Replacing residues in a minibinder against a DUF4178 domain

How can a small helical protein hold on to a surface crowded with carboxylates? Acidic side chains are well solvated, and covering them costs energy unless hydrogen bonds or opposite charges make up for the lost water. The site on this target, a DUF4178 domain-containing protein from Candidatus Uhrbacteria, mixes many such groups with a few aromatic and aliphatic side chains.

Target sequence: MMTLKQLLETTQPGQTLLAHNDPFDYQGKAEITLEGGDVIYWLFNEKDSFISVNPETDEMVDFRGVEDEVEREEDDPGTVGYEGDNYELSYEDRGTLTKIEGDIPLEEGHIFVFKDYEKEDGGLVRILENEMTGEEQIYAGSILVEEEVTLVED

Starting binder, 81 residues: MEELIRIMETERPKTLSELIRVARRVKAVLEEILEEAERTGEKEKYAEKLEEVRRVYEARGKRPQLAYVRLIKKVIEELRQ

Predicted complex (target, then binder):
Amino acid sequence: MMTLKQLLETTQPGQTLLAHNDPFDYQGKAEITLEGGDVIYWLFNEKDSFISVNPETDEMVDFRGVEDEVEREEDDPGTVGYEGDNYELSYEDRGTLTKIEGDIPLEEGHIFVFKDYEKEDGGLVRILENEMTGEEQIYAGSILVEEEVTLVED
Amino acid sequence: MEELIRIMETERPKTLSELIRVARRVKAVLEEILEEAERTGEKEKYAEKLEEVRRVYEARGKRPQLAYVRLIKKVIEELRQ
């Protein structure tokens, strides 16, 4: 079991974590500064997945990249479909990548826009856009609790 | 306590920045509850009241209230240490 603070303060790229009992080979950390000045953290592995960490709300979300497109409808922009479920827009925001630690294919100064959609049972879909490149990536997300995160081989 | 419940029922932030601002307000209200509990010596009374709020909103499992629930849980633990 690992608290959010322990995750941020004591882990480093190159270590292996368990998230939802799956191995997460931690490769790099990005600091995302939101327009209001608050900072959140994205911890990346090599498989196009990341853990989003918000120290102000103690929220951790495991985002795993997905190859399939979400279903979007022009006449219902607040809803997306994924794997047969409807997800409704819950949060969106915009932030700048202000610091990188480790070896990840991201660039400081790039601006990211994300939209999170939530289904009734609490599952998440994130559509993440890099405003500098126009690239868009889609993630399936699930909220992590501290009991679901551990450091392998302390 | 009344302010905490009002926030839980009425605040629906639409950006992560807004959620963080609401979370800070929740923290401030919880700090006032902690201070009152210490001043009156009635820590378990306040812990029981917060536990009832936690139980109601955790059962819903929705993202903004879950953030508030996590903050409430930390204060319950502190009251019961």

Every structure and outcome here comes from computation, and none has been confirmed by experiment. Each round makes its replacements in the binder and is compared with the running best, initially the starting design.

Round 1. Q: K27, in binder helix 2, forms a salt bridge with target E56 and hydrogen bonds to its backbone. What does K27R do? A: It ranks about the same and is not kept. Arginine bonds to the backbone of target P55 and E56 but loses the salt bridge, while binder R63 gains a hydrogen bond to target Y91. These changes may roughly cancel.

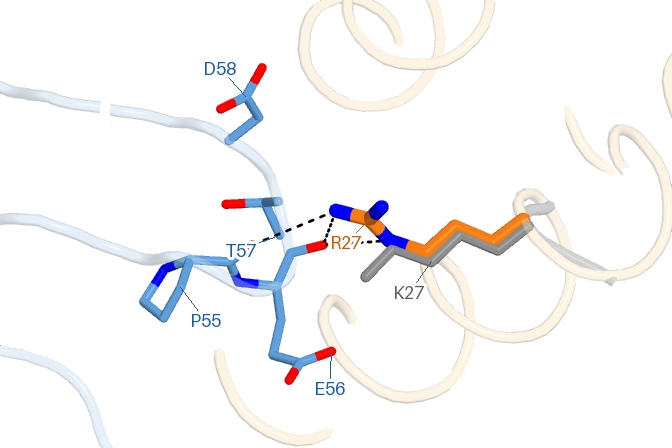
K27R near target P55 and E56, with the old side chain gray, the new one orange and target residues blue. Dashes in these pictures mark polar contacts in a single prediction; only those that persist from model to model count as bonds in the text.

Round 2. Q: Binder L19, also in helix 2, rests against target T57 and Y91. How does L19F fare? A: It is predicted to be harmless, without a gain, and is set aside. Phenylalanine touches the same partners, so there seems to be room for a ring. Binder A23 and K62 pick up contacts while R70 gives some up.

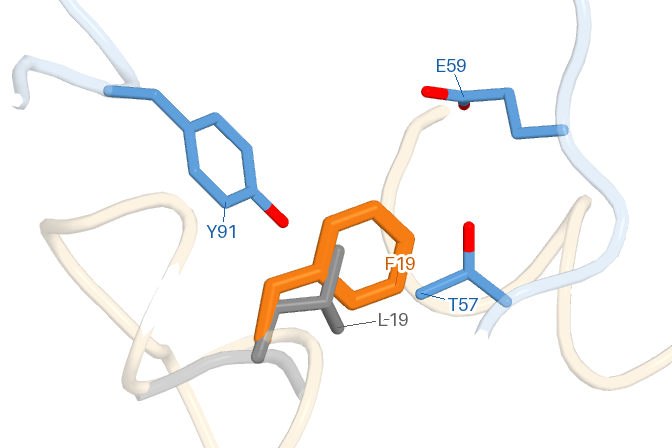
L19F beside target T57, E59 and Y91.

Round 3. Q: Binder loop residue K14 makes a backbone-to-backbone hydrogen bond with target E92. Does K14R matter? A: The calculation sees little difference, and lysine stays. Arginine makes the same bond, as expected for a contact that involves no side chain.

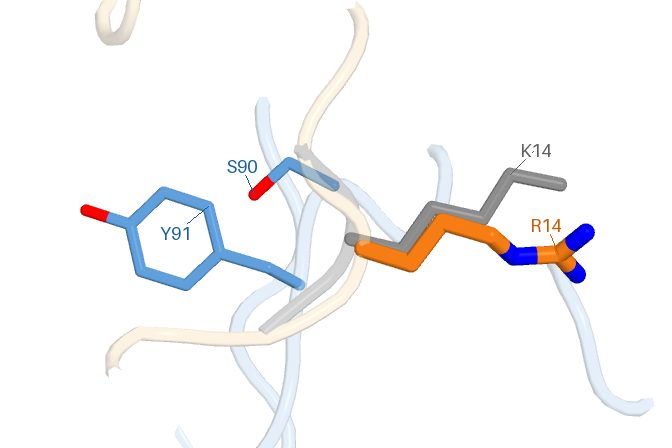
K14R near target S90 and Y91.

Round 4. Q: I20, in binder helix 2, lies against target D38, N54 and E56. What happens with I20R? A: It is strongly disfavored by the calculation and is dropped. The variant cannot be placed reliably on the target, so its contacts are unknown. Arginine may be too long for this spot, even though its charge complements the nearby acids.

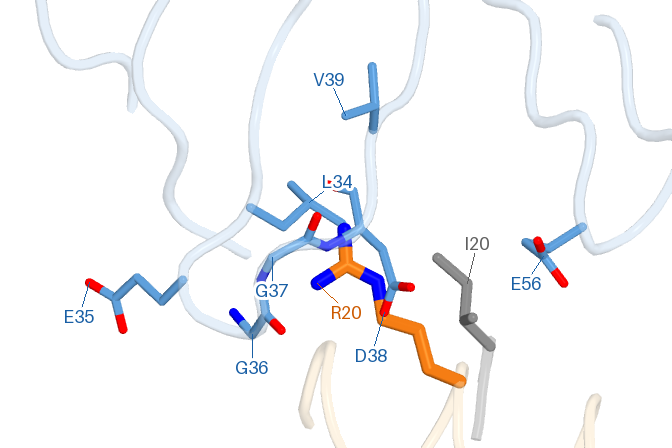
I20R laid onto the earlier design's pose, near target L34, D38 and E56.

Round 5. Q: R63, in binder helix 4, forms salt bridges with target E59 and D116, lies against E59, Y91 and L124, and bonds through its backbone to E118, with the like charge of R126 nearby. What is the effect of R63L? A: It comes out level in the prediction and is not adopted. The pose shifts, putting leucine against target E118, K119 and E120 and binder L66 against target L124. This alternative packing may offset the lost salt bridges.

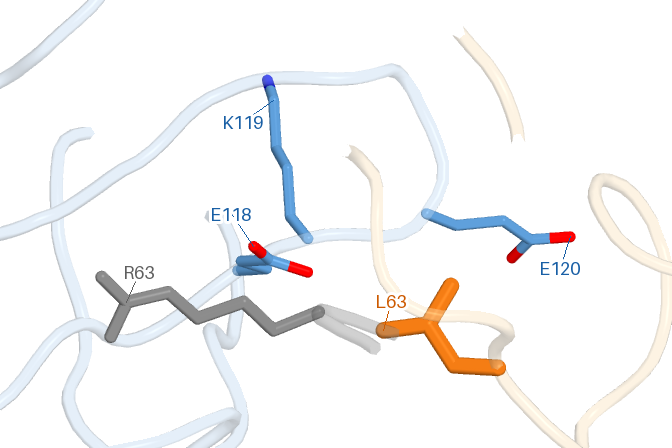
R63L near target E118, K119 and E120, with the old binder laid onto the new pose.

Round 6. Q: Binder K14 holds target E92 through its backbone. How does K14S compare? A: The ranking hardly moves, and the running best stands. Serine preserves the bond, suggesting that neither length nor charge matters much here.

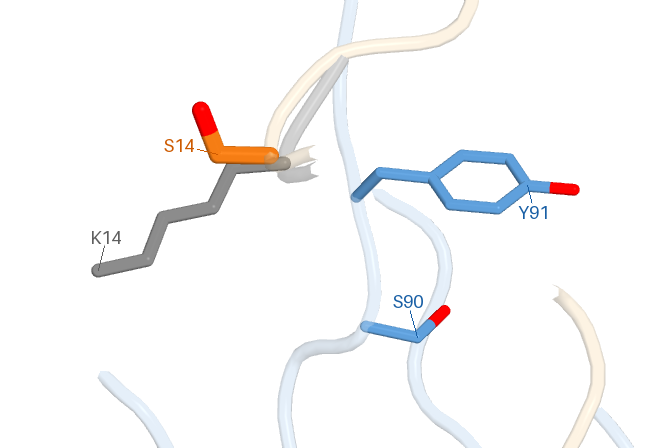
K14S near target S90 and Y91.

Round 7. Q: P64, in binder helix 4, sits against target Y91. What does P64A do? A: It comes out ahead in the prediction and becomes the running best. The backbone of A64 now hydrogen bonds to Y91. Proline has no amide hydrogen to donate, so restoring one is a plausible source of the gain.

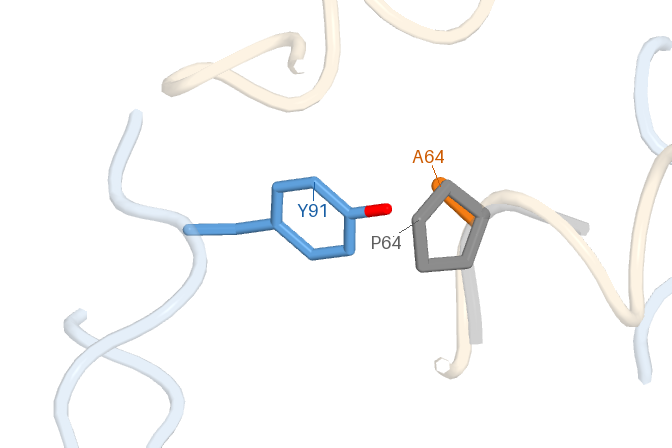
P64A beside target Y91.

Round 8. Q: With A64 in place, binder R63 still bridges target E59 and D116 and lies against Y91 and L124. What follows from R63K? A: The design ranks worse, and arginine stays. Lysine touches only target E118, and binder R70 loses its hydrogen bonds to the backbone of target T57 and D58. Despite new contacts from binder L71 and K74, positive charge alone apparently cannot stand in for the broad guanidinium group.

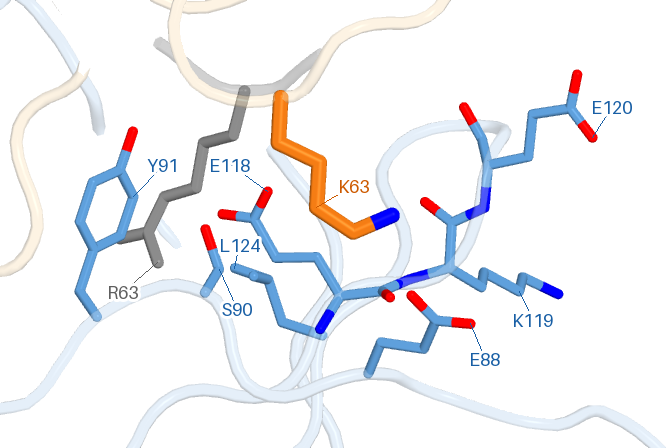
R63K near target Y91, E118, E120 and L124.

Round 9. Q: Binder P13, in a loop, touches target Y91, while L19 touches T57 and Y91. How do P13R and L19F fare together? A: The pair is neither favored nor disfavored by the calculation, and neither replacement is kept. R13 only grazes target S90, and F19 keeps leucine's partners. Both positions appear tolerant, although opposing effects could be hidden.

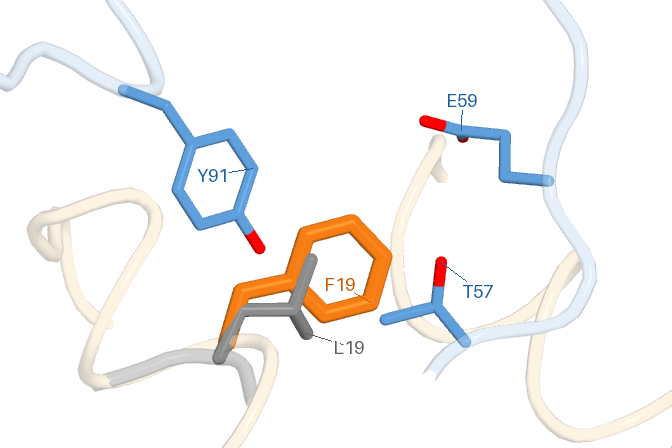
L19F with target T57, E59 and Y91.

Round 10. Q: R70, in binder helix 4, lies along target D58 and E59, forms a salt bridge with E59 and bonds to the backbone of T57 and D58. What does R70K do? A: It is predicted to weaken binding and is discarded. Only the bond to the D58 backbone survives. Lysine's compact amino group probably cannot span all the partners that arginine reaches.

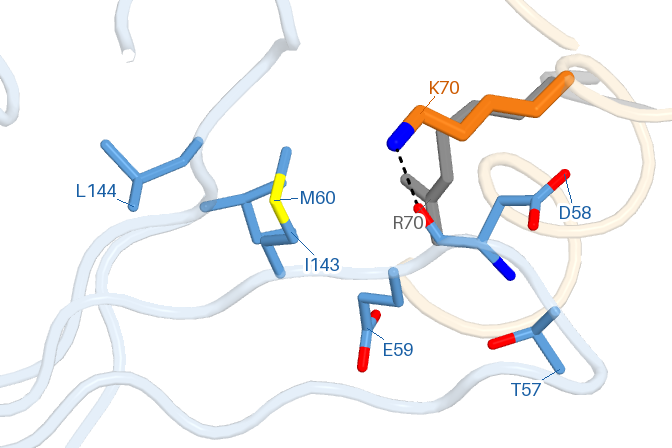
R70K near target T57, D58 and E59.

Round 11. Q: Binder R63 pairs with target E59 and D116 and lies against Y91 and L124. How does R63L fare now that position 64 is alanine? A: It comes out far behind in the prediction and is rejected. Leucine touches target Y91 and E118 and keeps the backbone bond, but the salt bridges are gone and the alternative packing of round 5 does not appear. The cost of losing arginine seems to depend on the neighboring residue and the pose.

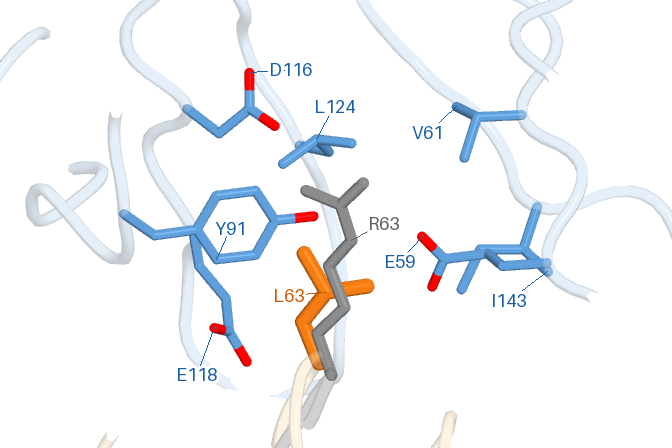
R63L among target E59, Y91, D116, E118 and L124.

Round 12. Q: What does R63S do at this same binder position, where arginine reaches target E59, Y91, D116 and L124? A: It ranks far worse and is not kept. Serine touches and hydrogen bonds to target E118 alone, and binder R70 loses its hold on the backbone of target T57 and D58. A short, neutral side chain probably leaves the acids without a partner.

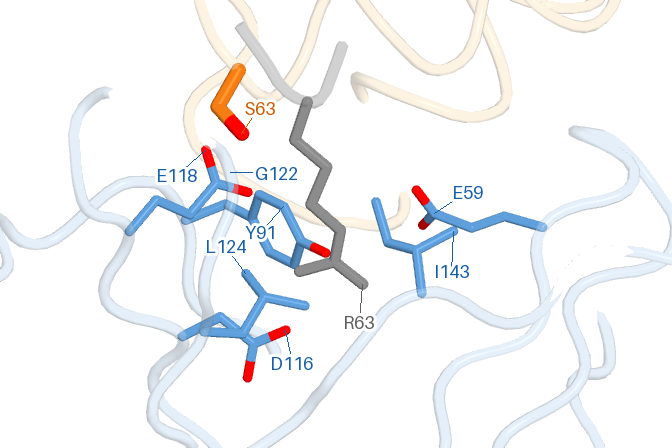
R63S among target E59, Y91, D116 and E118.

Round 13. Q: Binder I20 presents a hydrocarbon side chain to target D38, N54 and E56. What happens with I20S? A: It is favored by the calculation and joins P64A in the running best. Serine still touches D38 and E56 and adds a hydrogen bond to N54, although binder L16 loses packing against target L34, I40 and D93. Taken with round 4, this suggests a confined polar spot that suits a small hydroxyl-bearing residue.

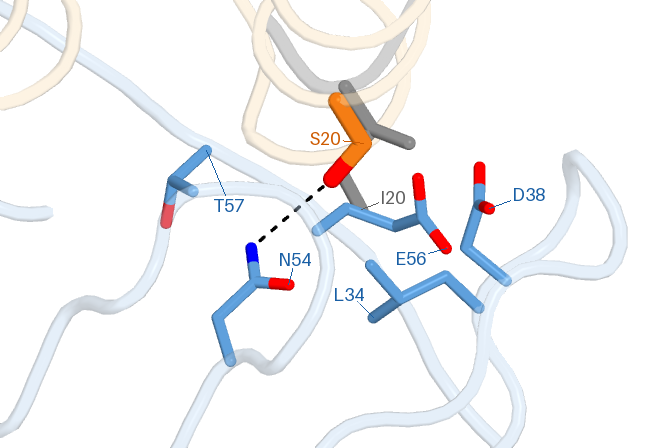
I20S beside target D38, N54 and E56.

Round 14. Q: S17, in binder helix 2, hydrogen bonds to target D93 through side chain and backbone, while R70 engages T57, D58 and E59. What do S17T and R70V do together? A: The pair is predicted to be very harmful and is dropped. T17 keeps the bonds to D93, whereas V70 scarcely reaches D58, and binder A67 leaves target T57. Losing R70 is the likelier cause, in line with round 10, but neither replacement is tested alone.

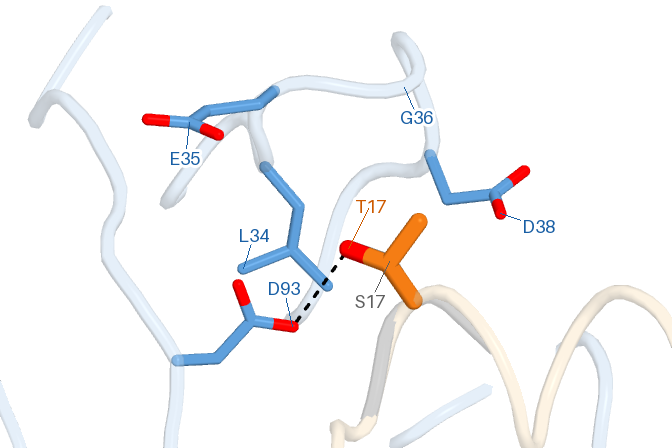
S17T near target L34, D38 and D93.

Round 15. Q: Binder K27 still holds target E56 by a salt bridge and a bond to its backbone. How does K27R fare with S20 and A64 present? A: It makes no clear difference to the prediction, so lysine remains. This time arginine reproduces those interactions, and either basic residue seems adequate.

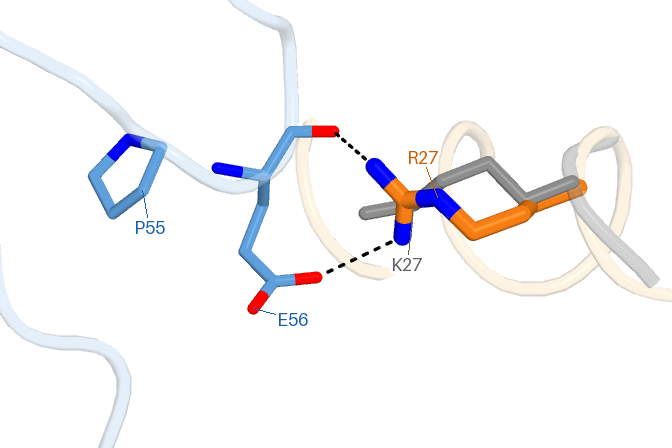
K27R beside target P55 and E56.

Round 16. Q: Binder E42, in a loop, and Q65, in helix 4, have no lasting contact with the target. What comes of E42D with Q65Y? A: Together they are predicted to strengthen binding, and both enter the running best. Neither new residue makes steady contact with the target, so the contacts do not explain the gain, and it cannot be assigned to either one.

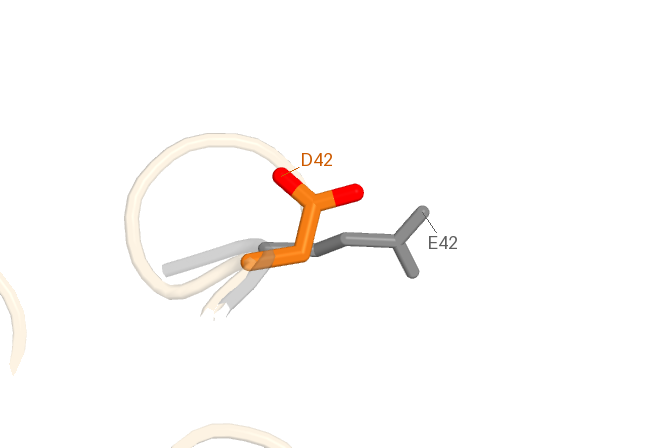
E42D, with no target residue close enough to be drawn.

Round 17. Q: R24, in binder helix 2, forms salt bridges with target D38 and E56 and rests against E56. What is the effect of R24I? A: It ranks level with the running best and is not carried forward. Isoleucine keeps only the packing on E56. Binder R21 takes over the salt bridge to D38, which may cushion the loss, and the S17 side chain switches from target D93 to D38.

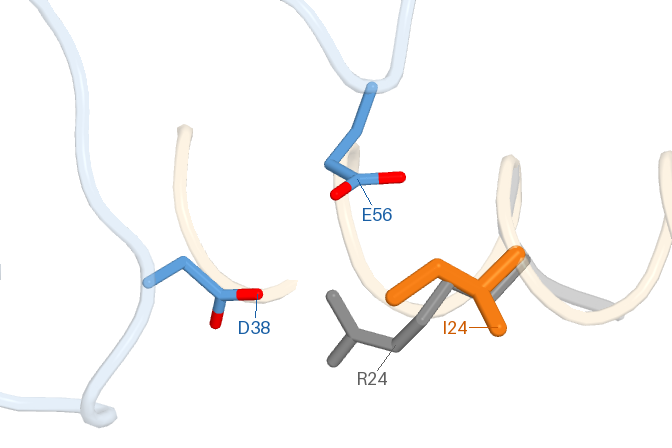
R24I beside target D38 and E56.

Round 18. Q: A67, in binder helix 4, sits against target T57. How does A67L fare? A: It is heavily disfavored by the calculation, and alanine stays. Leucine touches target T57 and E59, but binder L19 loses T57 and S20 loses its packing on D38 and E56. The extra bulk probably props helix 2 away from the target.

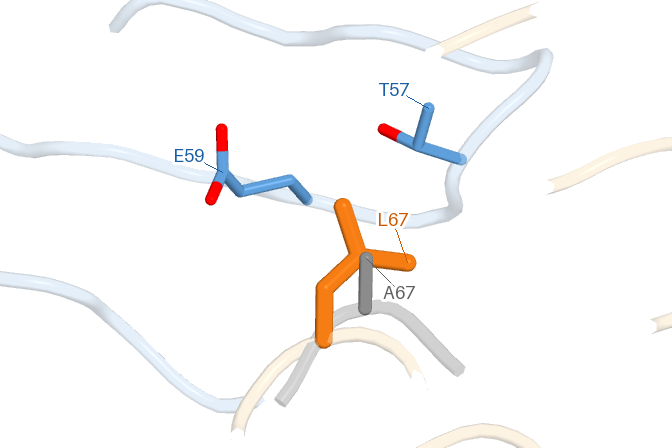
A67L against target T57 and E59.

Round 19. Q: Binder R63 combines packing on target Y91 and L124 with salt bridges to E59 and D116. What does R63W do? A: It is predicted to weaken binding greatly and is discarded. Tryptophan lies against target E59, Y91, D116, E118 and L124 and hydrogen bonds to E59, but forms no salt bridge. Filling this acidic pocket with a neutral ring apparently cannot replace charge pairing.

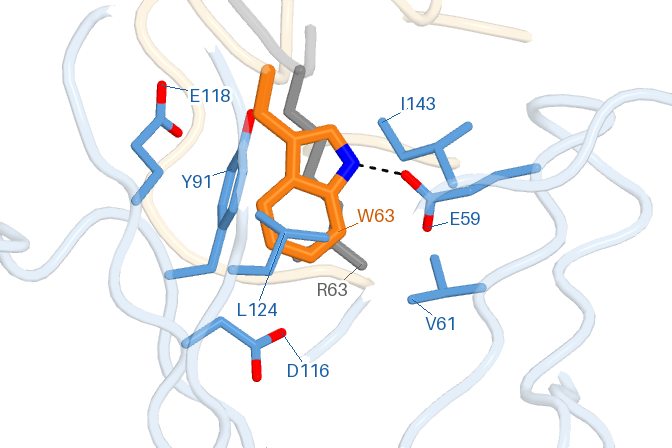
R63W among target E59, Y91, D116, E118 and L124.

The overall best is the design from round 16, carrying I20S, E42D, P64A and Q65Y. It ranks far better than the start, and its interface is predicted with confidence.

Final binder: MEELIRIMETERPKTLSELSRVARRVKAVLEEILEEAERTGDKEKYAEKLEEVRRVYEARGKRAYLAYVRLIKKVIEELRQ

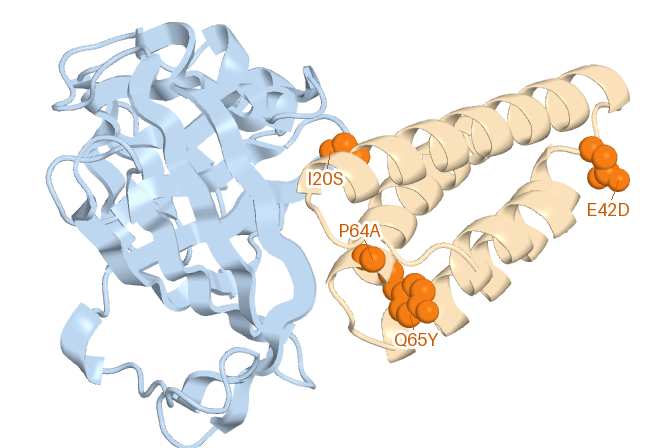
The final complex, with the target pale blue, the binder pale orange and the side chains that differ from the start as orange spheres.

What does this target want from a binder? In helix 4, the predictions favor arginine at position 63, pairing with target E59 and D116, and at position 70, holding E59 and the backbone of T57 and D58. Binder K74 adds salt bridges to target D58 and E146. Alanine is preferred to leucine at 67, against target T57, and to proline at 64, although the A64 bond to target Y91 is not among the final design's contacts.

In helix 2 and the loop before it, the predictions favor a small polar residue at binder position 20, facing target N54. Binder positions 14, 16 and 17 supply backbone bonds to target E92 and D93, while L16 and L19 provide hydrophobic packing around Y91. The side chain at 14 can vary, 19 accepts leucine or phenylalanine, and 27 accepts either lysine or arginine. The charge at 24 appears dispensable when R21 can take its place. D42 and Y65 are favored as a pair, for reasons that remain unclear.

The predictions argue against a long side chain at 20, added bulk at 67, and giving up the arginine at 70 or, once A64 is present, at 63, even for lysine.